Target, a DUF615 domain-containing protein from unclassified Burkholderiales: MHFPDEKPSKTQRKREMHELQALGESLVALDDEELDRLPIDERLADAVREARGTRSHEGRRRQLQFIGRLMRAVDADALRAALAEIRR

Starting binder, a nanobody numbered sequentially along its chain: QVQLVESGGGSVQAGGSLRLSCAASGVTLSGYWLGWFRQAPGKQREFVAAINWKGDFAYYADSVKGRFTITRDNAKNTMYLQMDSLKPEDTAVYYCNAFPVRTSVGSQNYWGQGTQVTVSS

The predicted pose of the binder on its target:
Amino acid sequence: MHFPDEKPSKTQRKREMHELQALGESLVALDDEELDRLPIDERLADAVREARGTRSHEGRRRQLQFIGRLMRAVDADALRAALAEIRR
Amino acid sequence: QVQLVESGGGSVQAGGSLRLSCAASGVTLSGYWLGWFRQAPGKQREFVAAINWKGDFAYYADSVKGRFTITRDNAKNTMYLQMDSLKPEDTAVYYCNAFPVRTSVGSQNYWGQGTQVTVSS
């Protein structure tokens, strides 16, 4: 059951940013052919590929945070739609 | 100078069909992601449909899935949106959009001027 929106816009913004972060992190599991199907710019695609190759725990965490920032420029609805089609 | 021009909008009764076209000049669309967005009065612009630069993968907002079909014809430098089983909720200005594959020349998308679609019950 979806409850009514919470009053503070700060709380709503935090939830939305967490969802964008999680969405961006989910891209790291995709291969290059799958990434080529997404409505994302080259900078975000490169960041995802970099994160796939990052071995250290700290380096990967920084790269995932960077991906999350780049996700702010993404149309999340378009991206979710594309991901749903790829997973089908 | 790049120009995207939508056509095919108009008024139709619920259950009817319309076909939108987006023709480009000043740019060759074959290297671009192409999309349709719409905006109803008092609402935010929302995603409708997109097709990748190769033309082999298309995807849709849930609200239009099964009713709308996006296609591209790179030889005609044109994208289309076939809209079937139209509902009053589909009433909006529809915009075509082209995303560059590379963002090195800036991150600017190209947008058309919009075409009005009105669906009456």

The site combined the target's largely acidic Asp36 to Glu42 segment with an alanine-rich helix spanning Asp77 to Ile86. Binder Trp33, Tyr59 and Phe99 gathered around target Pro39, while Phe47, Phe57 and Tyr59 covered the helix. Binder Lys54 and Lys65 formed salt bridges with target Asp36 and Glu85, respectively. All structures and outcomes here were computed, not measured.

Introducing arginine in place of binder Tyr59 and tyrosine in place of Arg102 lowered the predicted affinity. Tyr59 had covered target Pro39, Ala78, Ala81 and Ala82, whereas Arg102 only grazed Glu42. The variant could not be placed reliably, perhaps because a charge suited that nonpolar patch poorly.

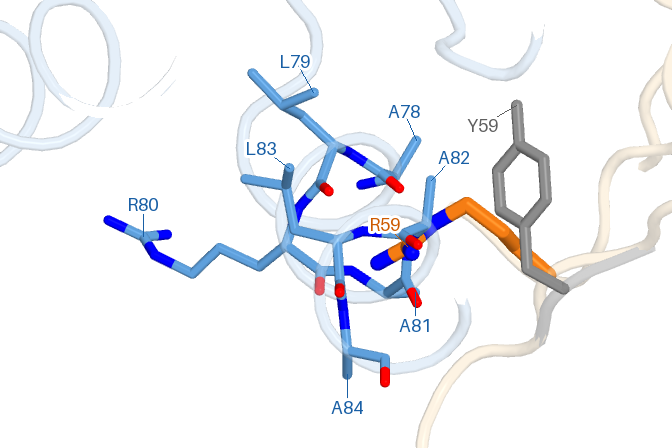
Arginine (orange) in place of Tyr59 (gray), overlaid on the incumbent's pose, beside target Ala78 to Ala84 (blue). The close-ups each come from a single predicted structure, whose polar contacts are dashed; the discussion ignores those that don't recur across predictions.

Alanine in place of Phe57, with histidine in place of Arg102, was a predicted impairment. Phe57, in CDR2, had rested against target Arg37, Ala82 and Glu85. No dependable pose emerged, and a methyl group was presumably too small to span that surface.

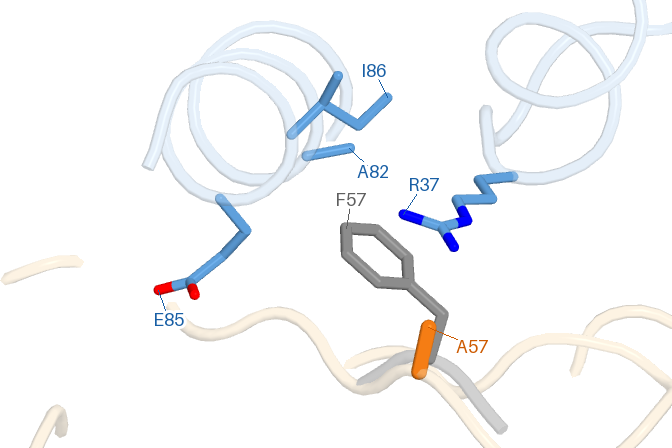
Alanine in place of Phe57, overlaid on the incumbent's pose, near target Arg37, Ala82 and Glu85.

With tyrosine in place of both Phe57 and Phe99, the binder was expected to bind more loosely. Phe99, in CDR3, had touched target Pro39. Burying hydroxyls may have been costly, but the variant's position was too uncertain to tell.

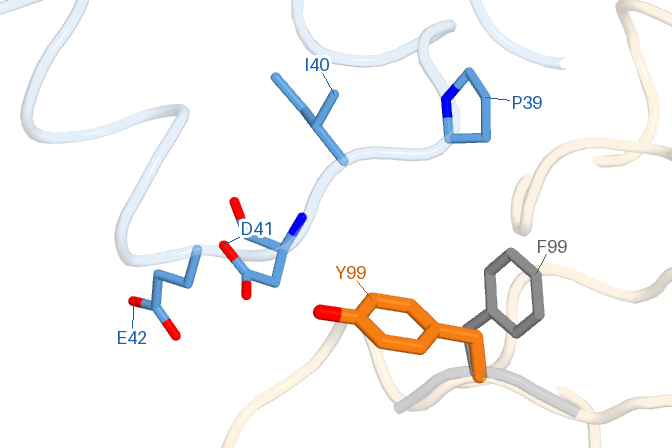
Tyrosine in place of Phe99, overlaid on the incumbent's pose, near target Pro39 to Glu42.

Lysine in place of Asn52 and phenylalanine in place of Trp53 probably left the modelled binder holding less tightly. Both original CDR2 residues had only brushed target Asp36, and Asn52 also Arg37. Such faint contacts did not explain the lack of a reliable pose.

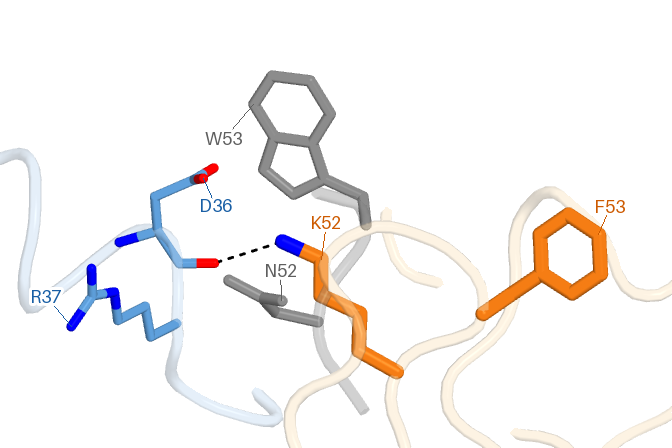
Lysine and phenylalanine in place of Asn52 and Trp53, near target Asp36 and Arg37.

Carrying glutamine in place of Phe57 and threonine in place of Arg102, the predicted complex appeared less stable than the incumbent. Its geometry was unresolved, but a flexible amide may have been a poor substitute for the ring over target Ala82.

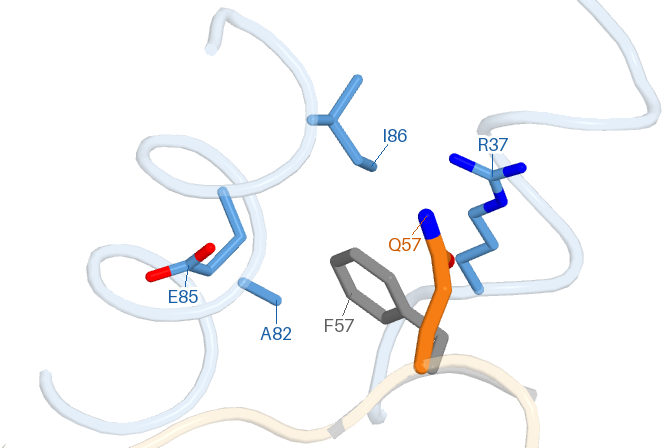
Glutamine in place of Phe57, overlaid on the incumbent's pose, near target Arg37, Ala82 and Glu85.

Introducing leucine in place of Asn52 and serine in place of Thr103 lowered the computed affinity. The mutations removed a polar group near target Asp36 and trimmed a CDR3 residue that lay against Asp41. Without a trustworthy pose, the cause remained unclear.

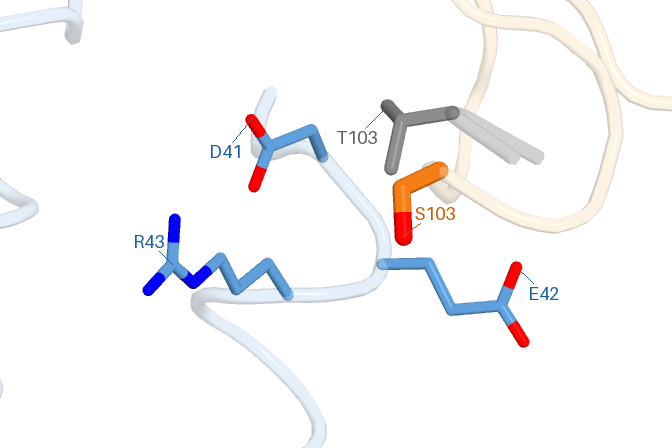
Serine in place of Thr103, overlaid on the incumbent's pose, near target Asp41 to Arg43.

Methionine in place of Phe57, with serine in place of Val101, was a computed setback. Val101 had scarcely reached target Glu42. The variant found no convincing placement, hinting that hydrophobicity alone could not replace the Phe57 ring.

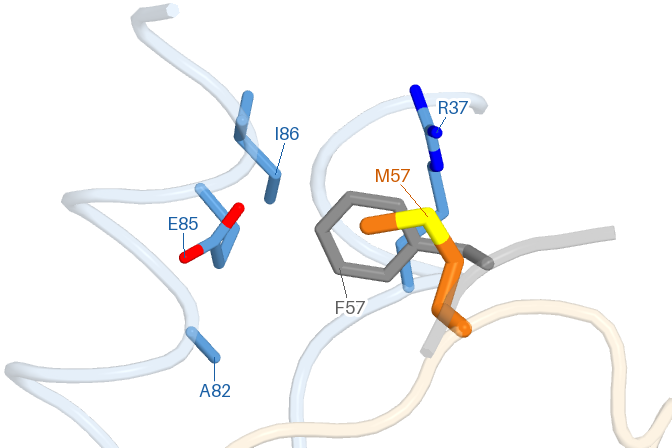
Methionine in place of Phe57, near target Arg37, Ala82 and Glu85.

After receiving tyrosine in place of both Phe57 and Arg102, the binder was predicted to bind more loosely. Keeping an aromatic ring for target Arg37 and Ala82 did not secure a pose, though either mutation could have been responsible.

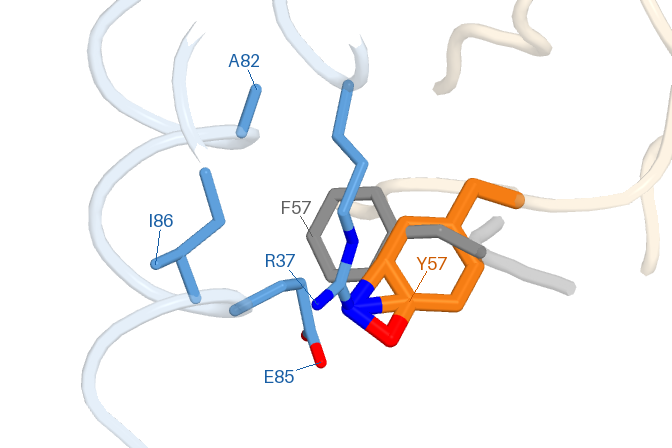
Tyrosine in place of Phe57, near target Arg37, Ala82 and Glu85.

Valine in place of Phe57 and phenylalanine in place of Tyr59 probably weakened the modelled binding. Both shrank side chains facing the target helix, plausibly leaving it less well covered, and no pose was dependable. The starting design remained the incumbent.

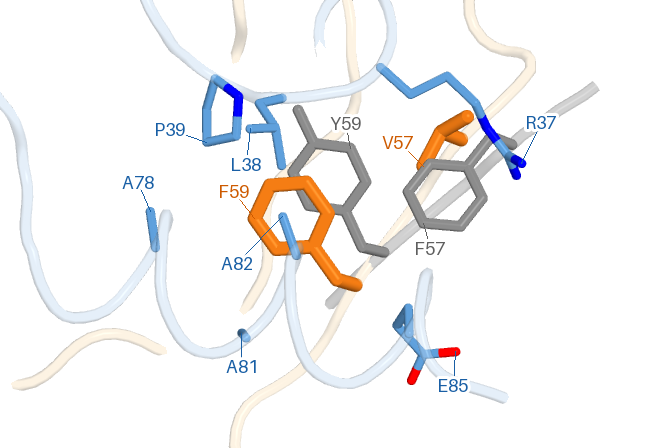
Valine and phenylalanine in place of Phe57 and Tyr59, near target Arg37, Pro39 and Ala82.

Carrying histidine in place of Trp33 and tyrosine in place of Val101, the predicted complex appeared far more stable than the incumbent. In CDR1, Trp33 had leaned on target Arg37, Leu38 and Pro39. The smaller, polar histidine kept the Pro39 contact and hydrogen-bonded to the backbone of Leu38 and Ile40. Tyr101 settled against target Asp41 and Glu42, forming a backbone-to-backbone hydrogen bond with the latter.

Binder Asn52 also gained contact with target Arg37 and a hydrogen bond to the Asp36 backbone, and Phe99 reached target Asp41. Together, the mutations seemed to satisfy the segment's exposed backbone better, and both were carried forward.

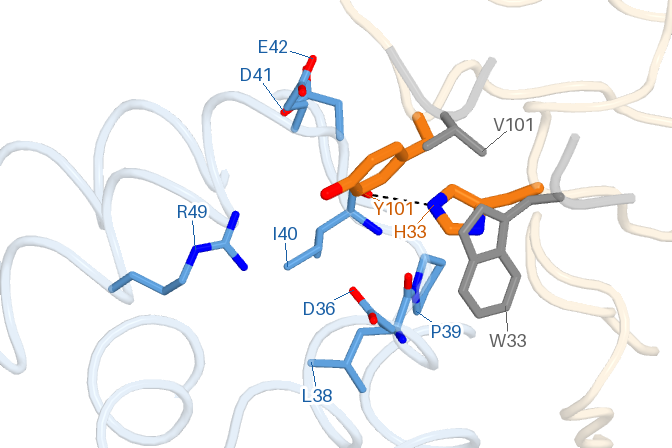
Histidine and tyrosine in place of Trp33 and Val101, near target Leu38 to Glu42.

Introducing asparagine in place of Phe57 and arginine in place of Phe99 sharply lowered the predicted affinity. Phe57 had covered target Arg37, Glu85 and Ile86, and Phe99 had lain along Pro39 to Asp41. No reliable pose remained, presumably because polar replacements sacrificed that packing.

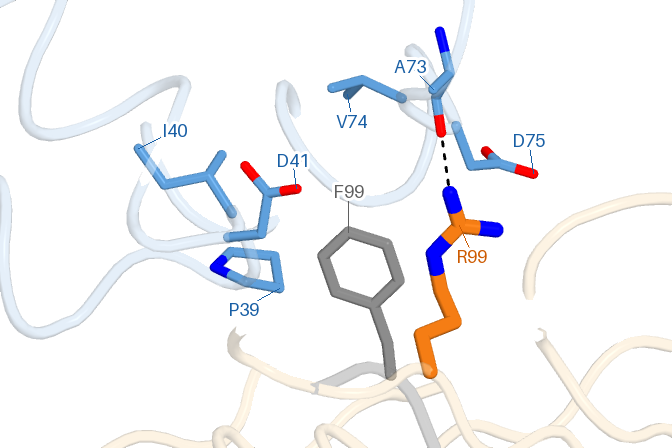
Arginine in place of Phe99, near target Pro39 to Asp41 and Ala73 to Asp75.

Histidine in place of Tyr101, with asparagine in place of Thr103, was a predicted impairment. Both positions lost target Asp41 and merely skimmed Glu42. The backbone hydrogen bond with Glu42 disappeared, as did binder Asn52's bond to Asp36, suggesting a looser fit along the segment.

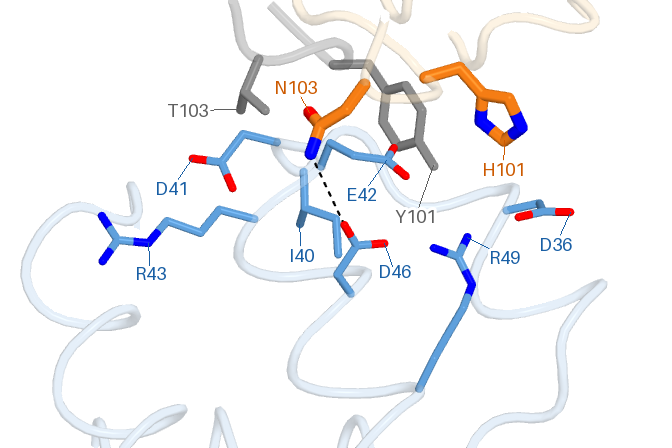
Histidine and asparagine in place of Tyr101 and Thr103, near target Asp41 and Glu42.

With tyrosine in place of both Trp53 and Lys54, the binder was expected to bind far more loosely. Trp53 had hardly touched target Asp36, whereas Lys54 had formed a salt bridge with it. Losing that charge pair may explain why the variant had no credible placement.

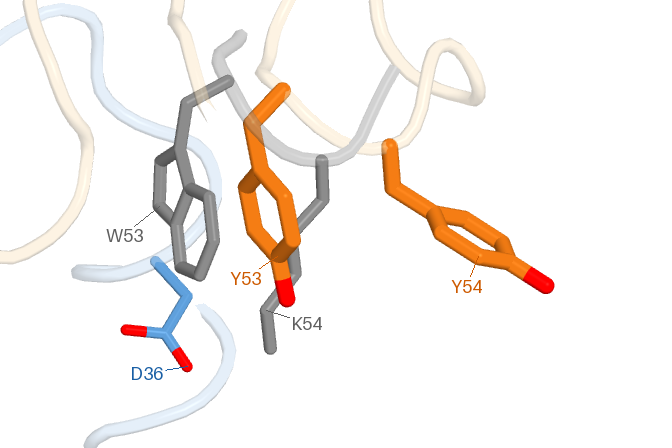
Tyrosines in place of Trp53 and Lys54, near target Asp36.

Arginine in place of His33 and proline in place of Phe57 probably left the modelled binder holding far less tightly. The pose became uncertain. Arginine was perhaps too long to reproduce histidine's bonds to target Leu38 and Ile40, while proline removed an aromatic face and could have distorted CDR2.

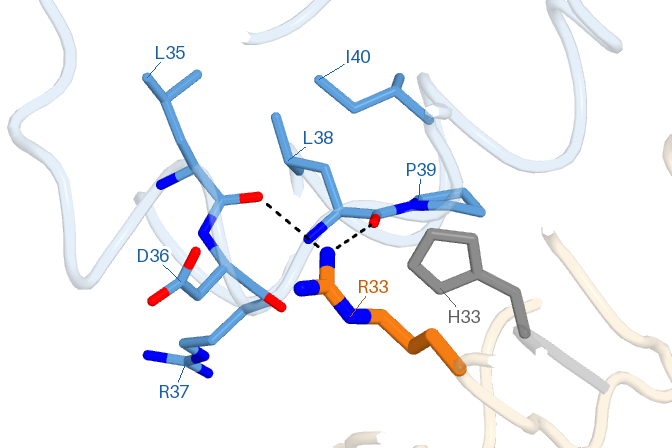
Arginine in place of His33, near target Leu35 to Ile40.

Carrying leucine in place of Tyr59 and alanine in place of Thr103, the computed complex appeared less stable than the incumbent. Leu59 kept target Ala81 and Ala82 but gave up Pro39, Ala78 and Glu85. Binder Phe99 also lost Pro39, and Phe57 lost Ile86. Position 103 traded contact with target Asp41 for a hydrogen bond from its own backbone to Glu42, apparently too little compensation.

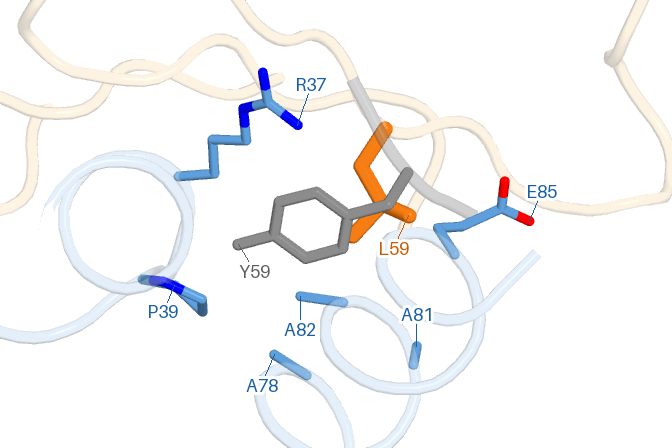
Leucine in place of Tyr59, near target Pro39, Ala81 and Ala82.

Introducing serine in place of Thr103 and histidine in place of Ser104 raised the predicted affinity, and this variant became the incumbent. Threonine had pressed against target Asp41, whereas serine only skirted Asp41 to Arg43. Position 104 made no lasting contact before or after, so the contacts did not explain the gain.

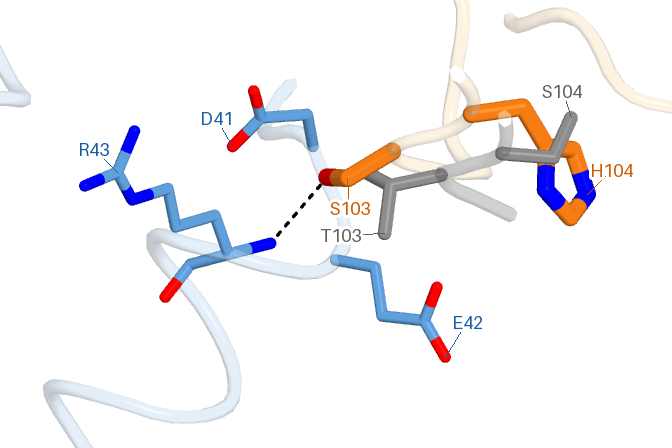
Serine and histidine in place of Thr103 and Ser104, with target Asp41 to Arg43.

Tyrosine in place of both Phe57 and Phe99, tried on this incumbent, was a predicted impairment. Tyr99 preserved the existing contacts. Tyr57 hydrogen-bonded to the backbone of target Ile86 but lost Ala82 and Glu85, and binder Tyr59 also lost Glu85. The reduced helix coverage seemingly outweighed both that bond and new contacts from binder Arg45 and Tyr95 to target Phe3.

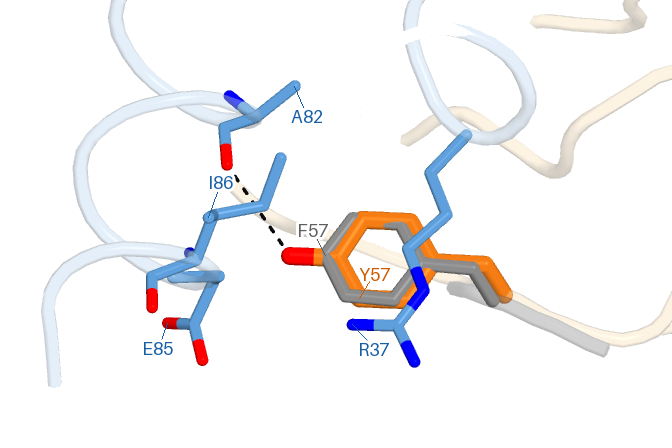
Tyrosine in place of Phe57, near target Ala82, Glu85 and Ile86.

After receiving asparagine in place of Asp56 and methionine in place of Tyr59, the binder was predicted to bind far tighter, and both mutations were kept. Met59 released target Ala78 and Glu85 but held Ala81, Ala82 and, unlike leucine, Pro39. Its flexible, unbranched chain may have suited this nonpolar patch. Position 56 had no persistent contact in either form, though removing a negative charge could have helped against an acidic site.

Meanwhile, binder Asn52 moved its hydrogen bond from the backbone of target Asp36 to that of Arg37, His33 lost its bond to Leu38, and Lys54 stopped resting on Asp36. These contacts alone did not account for so large a gain.

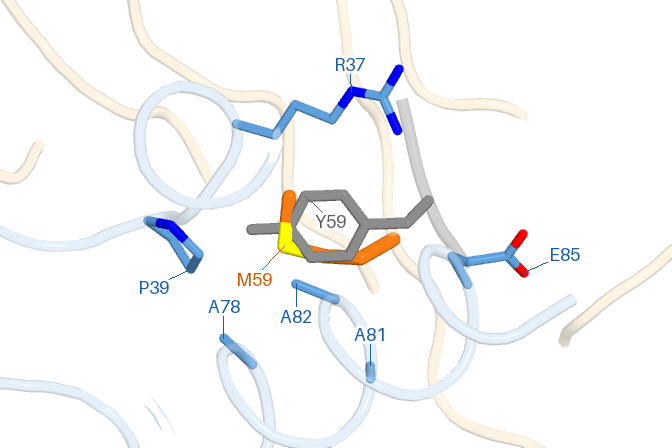
Methionine in place of Tyr59, near target Pro39, Ala81 and Ala82.

That variant was the best overall, with a confidently modelled interface and far better predicted binding than the start. It carried His33, Asn56, Met59, Tyr101, Ser103 and His104: QVQLVESGGGSVQAGGSLRLSCAASGVTLSGYHLGWFRQAPGKQREFVAAINWKGNFAMYADSVKGRFTITRDNAKNTMYLQMDSLKPEDTAVYYCNAFPYRSHVGSQNYWGQGTQVTVSS

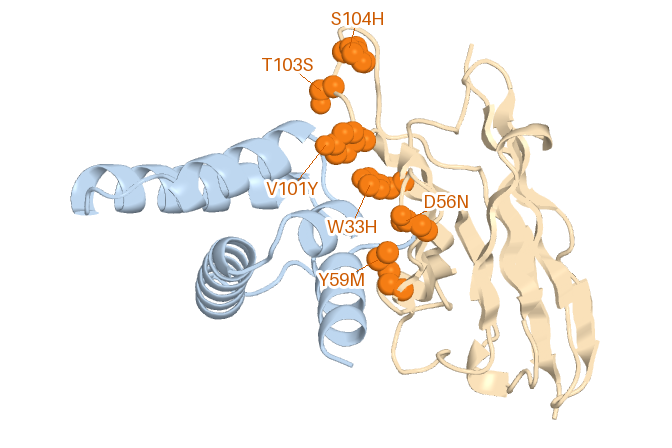
The final complex, with the target pale blue, the binder pale orange and the mutated side chains as orange spheres.

The predictions favored a binder that hydrogen-bonded to the backbone of the target's Asp36 to Glu42 segment. Compact polar side chains, His33 and Asn52, served target Ile40 and Arg37, while Tyr101 paired backbones with Glu42 and, with Phe99, supplied aromatic packing. They also favored nonpolar cover for the helix: Phe47, Phe57, and a residue at 59 that still reached target Pro39, as methionine did. Binder Phe37 met target Asp75, and the positive Lys65 and Arg102 ended up paired with Glu85 and Glu42.

The predictions disfavored every variant that replaced Phe57 or Phe99, even with tyrosine, and those with arginine at 33 or 59, histidine at 101, or a replacement for Asn52 or Lys54. Because mutations always came in pairs, each single-position preference remained an inference.